Engineer: The target is a Rieske domain-containing protein from Sphingobacteriaceae, and the site mixes hydrophobic side chains with charges of both signs across strands and loops. How does a helical minibinder cover the greasy parts without stranding those charges away from water?

The target sequence is: MRKLAAVVLLSICIISCGKQRDVVPYVRVNRIIQKSDIRFSEGTGVIFENGIGVAGIIVYRRPDGNYVAYDQCSSYQPEKLCKVVLDNTGLQVEDPCSGSKFLLFDGSVVKGPAERMLRQYTVVETQYEIQITN

The starting binder is: SERQIRILKRFLRALKRFKEETKRRLKRAQRRAKKSGGGSEKIQREIKRLKKRLKALKEMIKNAKELIKEAEEELASQ

Backbone model:
């Protein structure tokens, strides 16, 4: 009776702890980038910046003229802080730790084991600048 | 996987829609320029920008098709 109750209690604790580690944590972000930044004109128009957010940020100018921004942290086992890298097509990023792939266009999972999108930031556009914020 | 291919095909369809919309905008800008004897420098800059966007979209469509082909080959090898 006592040993069975201890096993049940331990199982409950394990389940609760796992849920908290399955998401990229919240970190306040406020970054301003000029629309004229040369990095938007290179390749597929993607910028990687370190030292901001959880594992750095990605800022992407989509071909429709809209801007989107994500955290570089993989959504798979995000406590490991694995950074995604741009692939050779420039259309997706890959988590080199797990092989998960994400579409730059909307941050959605293209290939697992990741199941959640990249953490996305709000982009506020003005005449000359964009502001990446949450 | 089959899910990967579906996602990439949905993305390819979105790119094709952006391409067709860009083509329509380009044709309208070119018609405006023709009506005004070549158009203003403002209209000509818009035409140049739309042509550049169209070229980028064509390249992205090519790359998306390549990603789909690779995913289909991976699935077939399983």
């Amino acid at each position: 009776m006592r040993k069975l109750a201890a096993v049940v209690l331990l199982s409950i604790c394990i389940i609760s702890c796992g849920k908290q580690r399955d998401v990229v944590p919240y970190v306040r972000v406020n970054r301003i980038i000029q629309k004229s930044d040369i990095r938007f004109s290179e390749g597929t128009g993607v910028i990687f910046e370190n030292g901001i957010g959880v594992a750095g940020i990605i800022v992407y100018r989509r071909p429709d003229g809209n801007y989107v921004a994500y955290d570089q942290c993989s959504s798979y086992q995000p406590e490991k802080l694995c950074k995604v890298v741009l692939d050779n097509t420039g259309l997706q990023v890959e988590d080199p730790c797990s092989g998960s792939k994400f579409l730059l266009f909307d941050g959605s999972v293209v290939k697992g084991p990741a199941e959640r999108m990249l953490r996305q930031y709000t982009v506020v556009e003005t005449q000359y600048e964009i502001q990446i914020t949450n | 996987s089959e899910r990967q291919i579906r996602i990439l095909k949905r993305f390819l369809r979105a790119l094709k829609r952006f391409k067709e919309e860009t083509k329509r905008r380009l044709k309208r800008a070119q018609r405006r320029a023709k009506k005004s004897g070549g158009g203003s420098e403002k209209i000509q800059r818009e035409i140049k920008r739309l042509k550049k966007r169209l070229k980028a979209l064509k390249e992205m469509i090519k790359n998306a098709k390549e990603l789909i082909k690779e995913a289909e080959e991976e699935l077939a090898s399983q």

Analyst: Every structure and binding outcome we discuss is computed, not measured. Initially, binder helix 1 lies against target Leu103, Phe105 and Val110, while helix 2 covers target Pro63, Thr89 and Leu91. Each design modifies the working design, the best binder so far, and is compared with it.

Engineer: What does p.Lys42Ala do, in helix 2?

Analyst: It is predicted to be neutral. Neither lysine nor alanine keeps contact with the target, so the starting binder remains the working design.

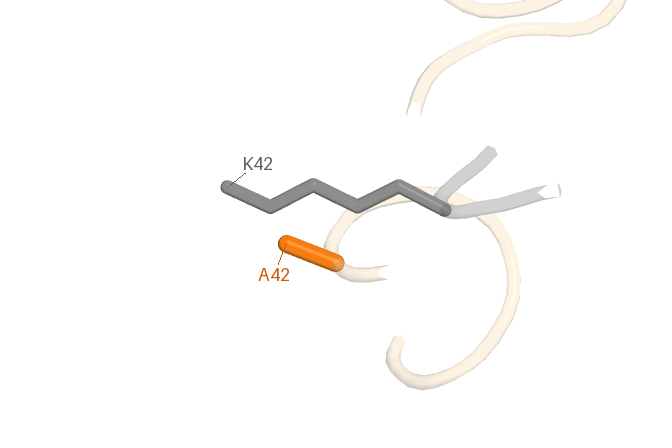
The p.Lys42Ala site has no target residue close enough to draw; close-ups show old side chains in gray, new ones in orange and target residues in blue. Dashes in these pictures mark polar contacts in a single prediction; only those that persist from model to model count as bonds in the text.

Engineer: How about p.Leu15Phe in helix 1 with p.Asn63Leu in helix 2?

Analyst: The pair is predicted to diminish binding greatly. Binder Leu15 grazes target Pro63, and binder Asn63 rests on target Thr89 and Leu91. The variant cannot be placed reliably, and the two effects cannot be separated.

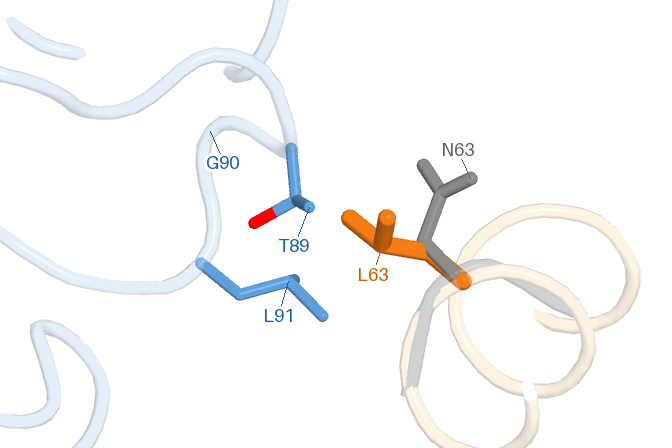
The p.Asn63Leu change, overlaid on the earlier pose, with target Thr89, Gly90 and Leu91.

Engineer: And p.Arg53His with p.Leu67Arg, both in helix 2?

Analyst: This design is predicted to bind far more weakly. Binder Arg53 only brushes target Pro63 and Asp64, whereas binder Leu67 sits against target Thr89, Leu91 and Gln92. Putting a charge there may be costly, but neither change is isolated and no dependable pose emerges.

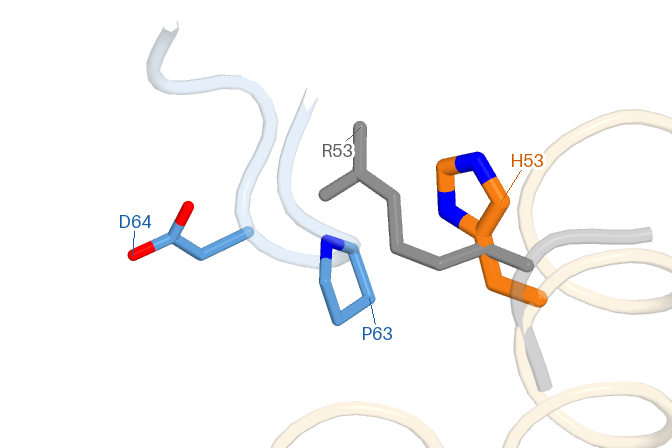
The p.Arg53His change, overlaid on the earlier pose, with target Pro63 and Asp64.

Engineer: What about p.Phe18His and p.Lys34Ala in helix 1, plus p.Met60Ala and p.Asn63Leu in helix 2?

Analyst: Together they are predicted to destabilize the complex severely. Binder Lys34 has no lasting contact, but the others alter packing on target Asp64, Phe105, Pro63, Thr89 and Leu91 all at once. The new contacts are uncertain, and no single change can be blamed.

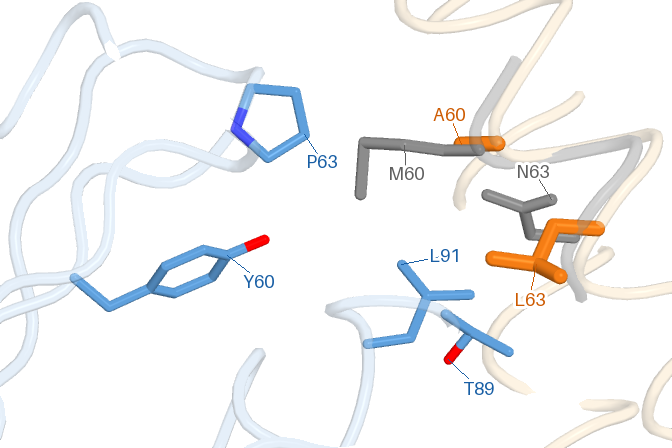
The p.Asn63Leu and p.Met60Ala changes, overlaid on the earlier pose, with target Tyr60, Pro63, Thr89 and Leu91.

Engineer: Suppose p.Met60Ala comes with p.Arg3Gln, in helix 1?

Analyst: That is predicted to boost binding, and it becomes the working design. Binder position 3 makes no steady contact either way. Binder Met60 touches target Pro63 and Leu91; alanine keeps only the proline, which binder Ala56 now reaches too. A smaller side chain may let the helix settle closer, though either change could contribute.

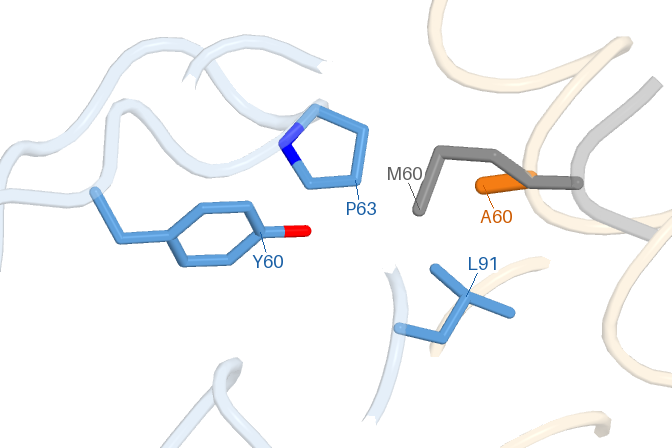
The p.Met60Ala change with target Tyr60, Pro63 and Leu91.

Engineer: What happens with p.Leu8Ile, in helix 1?

Analyst: It is predicted to be strongly deleterious. Binder Leu8 leans on target Val110, and the isoleucine variant has no trustworthy placement. Branching next to the backbone may suit this contact or the helix poorly, despite similar hydrophobicity.

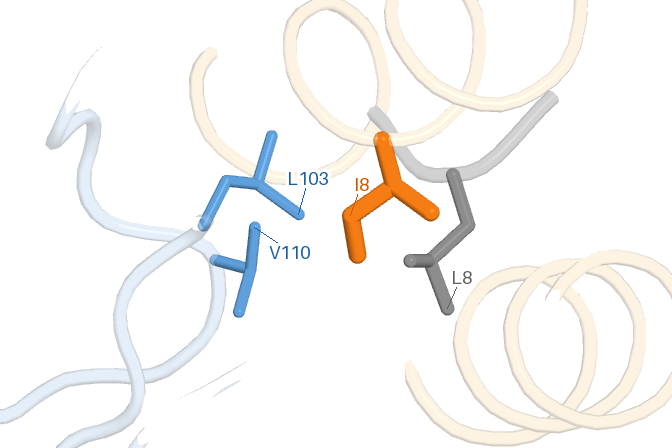
The p.Leu8Ile change with target Leu103 and Val110.

Engineer: And p.Glu59Arg, in helix 2?

Analyst: The design is predicted to bind more tightly, so the change is carried forward. Neither residue holds a target contact, so contacts don't explain the gain. Longer-range electrostatics is one possibility.

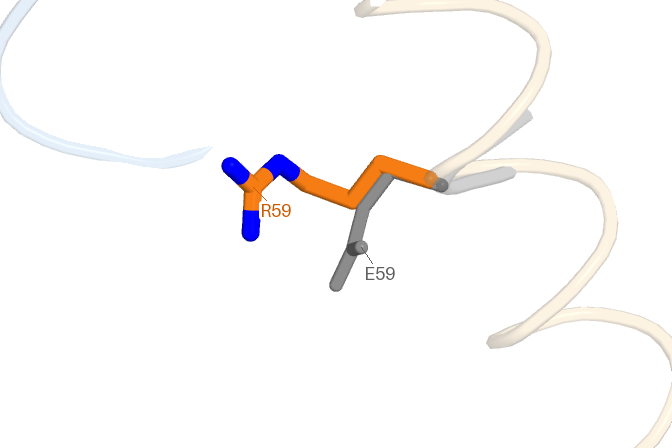
The p.Glu59Arg change, with no target residue near enough to draw.

Engineer: How does p.Ala56Arg fare, one turn away?

Analyst: It is predicted to be neutral and is not kept. Alanine touches target Pro63, while arginine lies against target Arg61. Added packing may be offset by repulsion between the positive charges.

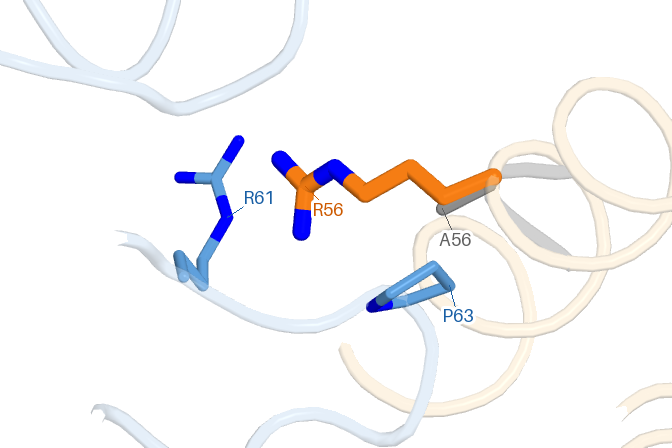
The p.Ala56Arg change with target Arg61 and Pro63.

Engineer: What does p.Phe18His do alone?

Analyst: It is predicted to diminish binding sharply. Binder Phe18 nestles against target Asp64 and Phe105, and histidine yields no reliable pose. Its smaller, more polar ring probably replaces that hydrophobic packing poorly.

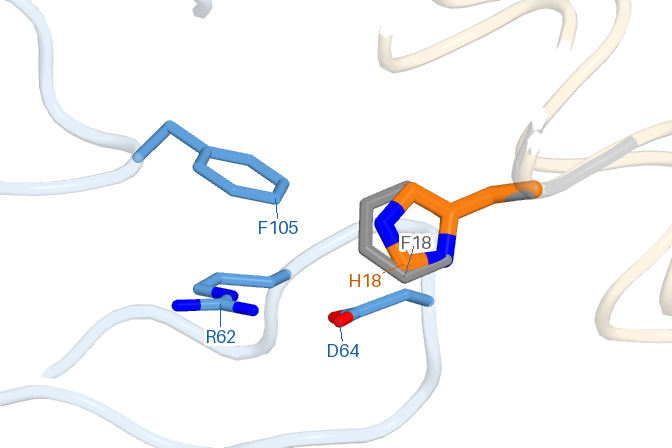
The p.Phe18His change, overlaid on the earlier pose, with target Arg62, Asp64 and Phe105.

Engineer: What of p.Leu8Phe, p.Phe11Asp, p.Arg53Pro and p.Ala56Thr, across both helices?

Analyst: The set is predicted to be highly deleterious. In the working design, binder Phe11 covers target Leu91, Leu103 and Phe105, and binder Arg53 now hydrogen-bonds to the backbone of target Asp64. The other two positions meet target Val110 and Pro63. The variant's placement is unresolved; a charge on a hydrophobic patch and a proline within a helix are both plausible causes.

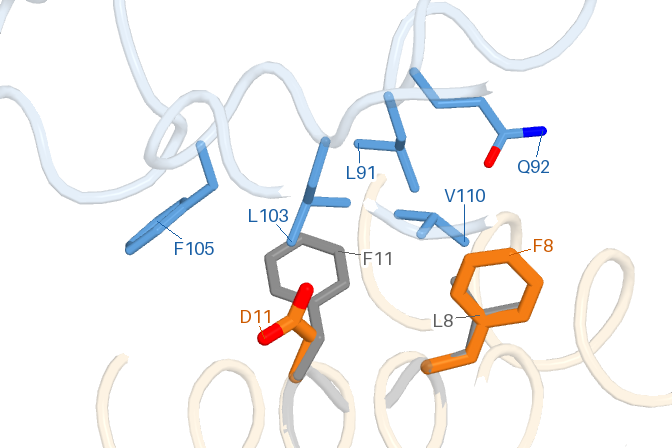
The p.Phe11Asp and p.Leu8Phe changes, overlaid on the earlier pose, with target Leu91, Gln92, Leu103, Phe105 and Val110.

Engineer: And p.Gln4Glu with p.Phe11Leu, in helix 1?

Analyst: They are predicted to be neutral together and are not adopted. Binder position 4 keeps target Val110 but trades packing on target Lys111 for a salt bridge to target Lys101. Binder Leu11 retains target Leu103 and Phe105 but loses Leu91. Other contacts rearrange too, so gains and losses may cancel.

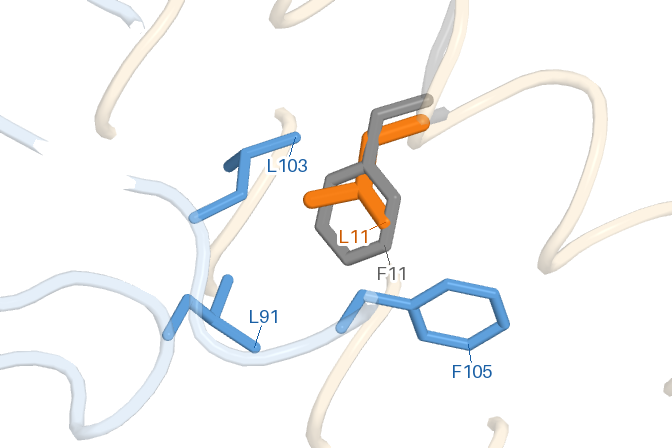
The p.Phe11Leu change with target Leu91, Leu103 and Phe105.

Engineer: How about p.Arg53Ser with p.Ala64Met, in helix 2?

Analyst: This pair is predicted to destabilize the complex greatly. Serine is probably too short for arginine's bond to target Asp64, and methionine may crowd target Leu91, which binder Ala64 just skims. Without a credible pose, both remain guesses.

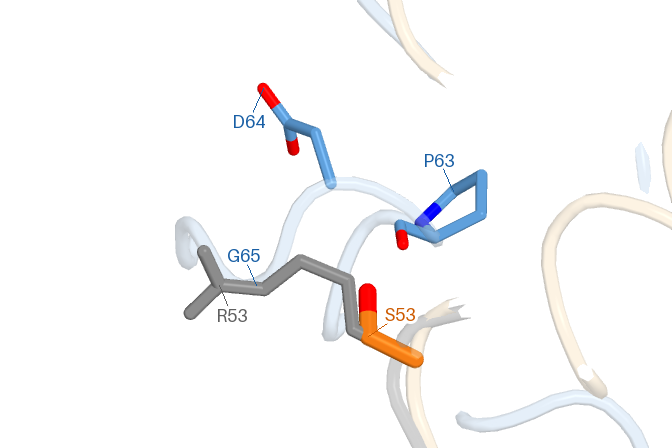
The p.Arg53Ser change, overlaid on the earlier pose, with target Pro63, Asp64 and Gly65.

Engineer: What follows from p.Asn63Arg?

Analyst: It is predicted to leave binding about the same, so the working design stands. Arginine loses asparagine's hydrogen bond to the backbone of target Thr89, but still contacts target Thr89 and Leu91 and adds Thr44. That bond appears replaceable.

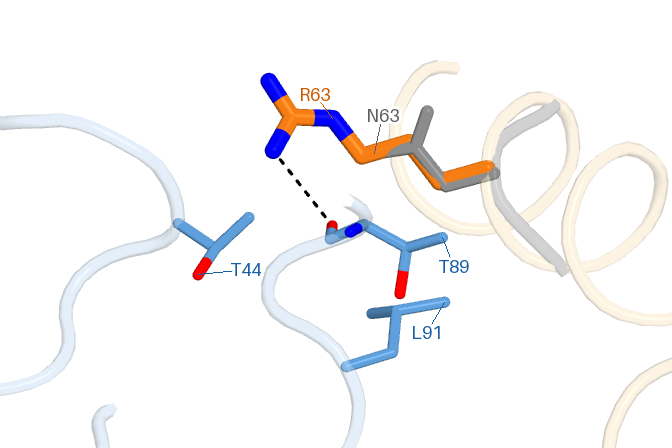
The p.Asn63Arg change with target Thr44, Thr89 and Leu91.

Engineer: And p.Arg53Met?

Analyst: This design is predicted to bind more weakly. Methionine preserves the packing against target Asp64 but cannot donate arginine's hydrogen bond to its backbone, suggesting that the polar tip matters as well as length.

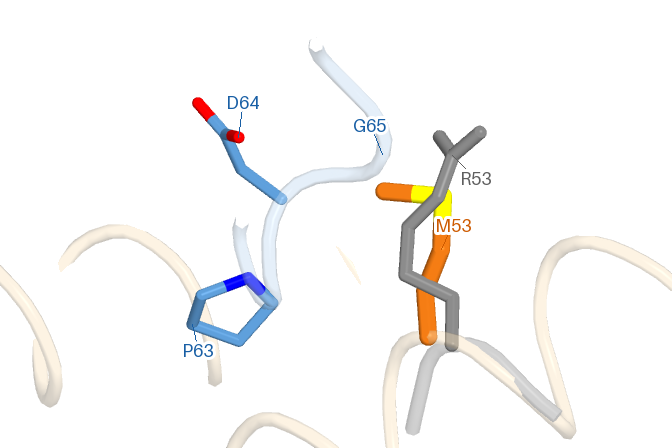
The p.Arg53Met change with target Pro63, Asp64 and Gly65.

Engineer: What about p.Phe18Val with p.Leu57Tyr, one on each helix?

Analyst: They are predicted to diminish binding substantially. Binder position 18 leaves target Asp64 and Phe105 for Pro63, while binder position 57 loses its hold on that proline. The whole binder shifts, and its Gln4 and Ile7 come off target Val110. Shrinking one side chain while enlarging another may spoil the fit.

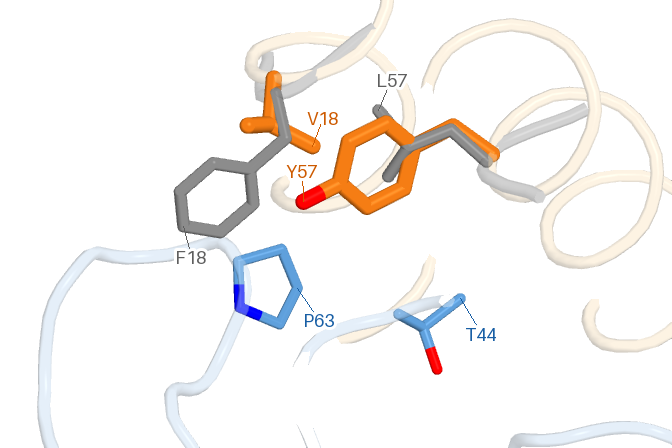
The p.Phe18Val and p.Leu57Tyr changes, with the old binder overlaid on the new pose beside target Thr44 and Pro63.

Engineer: How do p.Ile7Val, p.Leu8Tyr, p.Ala56Arg and p.Asn63Leu fare, two on each helix?

Analyst: They are predicted to stabilize the complex, and all four enter the working design. Binder Val7 and Tyr8 keep the contacts with target Val110, and the tyrosine adds packing and a hydrogen bond to target Gln92. Binder Arg56 spans target Pro63 and the like-charged Arg61, while binder Leu63 keeps target Leu91 but releases Thr89.

Elsewhere, binder Arg10 gains a salt bridge to target Asp106 and a hydrogen bond to target Ser108, while binder Glu74 loses its bridge to target Lys111. No single change earns the credit, but leucine at binder position 63 is evidently tolerated in this setting.

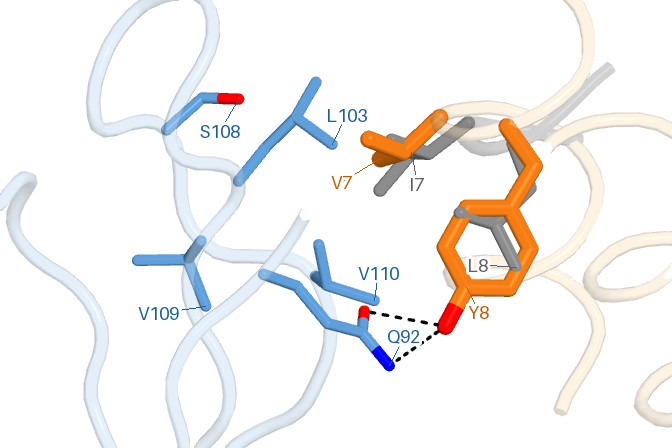
The p.Leu8Tyr and p.Ile7Val changes with target Gln92, Leu103, Ser108, Val109 and Val110.

Engineer: What does p.Leu67Met do?

Analyst: It is predicted to be neutral and is left out. Binder Leu67 now contacts only target Thr89; methionine also reaches target Leu91, but ordering its flexible chain may offset that gain.

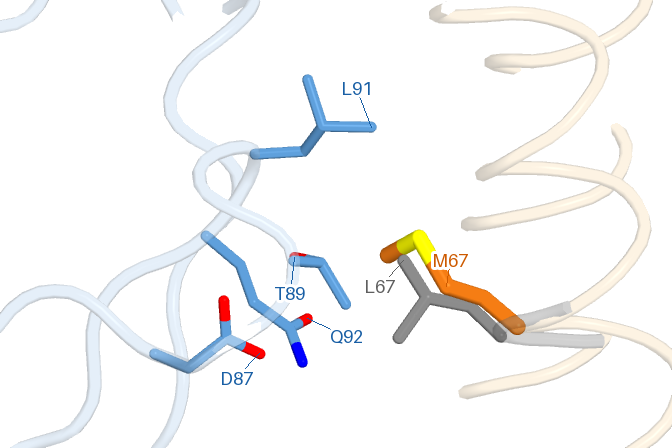
The p.Leu67Met change with target Asp87, Thr89, Leu91 and Gln92.

Engineer: And p.Phe18His on this working design?

Analyst: Again it is predicted to be strongly deleterious. Phenylalanine's packing against target Asp64 and Phe105 gives way to an uncertain pose, so the contacts gained elsewhere apparently cannot compensate.

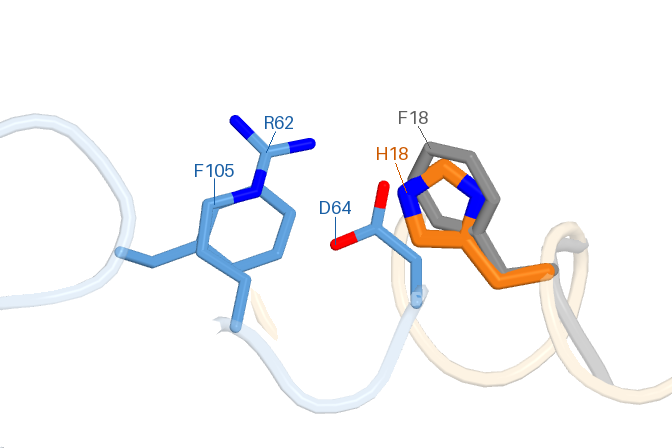
The p.Phe18His change, overlaid on the earlier pose, with target Arg62, Asp64 and Phe105.

Engineer: Which design is best overall?

Analyst: The one carrying p.Arg3Gln, p.Ile7Val, p.Leu8Tyr, p.Ala56Arg, p.Glu59Arg, p.Met60Ala and p.Asn63Leu. It is predicted to bind far more tightly than the start, with a confidently modelled interface.

Its sequence is: SEQQIRVYKRFLRALKRFKEETKRRLKRAQRRAKKSGGGSEKIQREIKRLKKRLKRLKRAIKLAKELIKEAEEELASQ

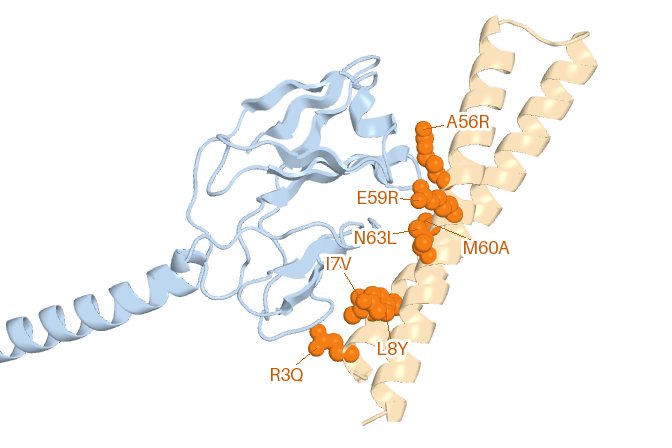
The final complex, with the target pale blue, the binder pale orange and side chains that differ from the start as orange spheres.

Engineer: So what does this target want from a binder?

Analyst: The predictions favor a hydrophobic center with polar partners around it. On helix 1, binder Phe11 covers target Leu91, Leu103 and Phe105, and binder Phe18 meets target Asp64 and Phe105. Binder Val7 and Tyr8 cover target Val110, with the tyrosine bonding to target Gln92 and binder Arg10 pairing with target Asp106. On helix 2, they favor binder Leu57 and a small Ala60 against target Pro63, and binder Arg53 bonding to the backbone of target Asp64. Binder positions 56 and 63 accept more variety.

They disfavor histidine at binder position 18, isoleucine at 8 and methionine at 53. Less certainly, because these come only in combinations, they argue against charges at binder positions 11 and 67, bulk at 64 and proline within helix 2.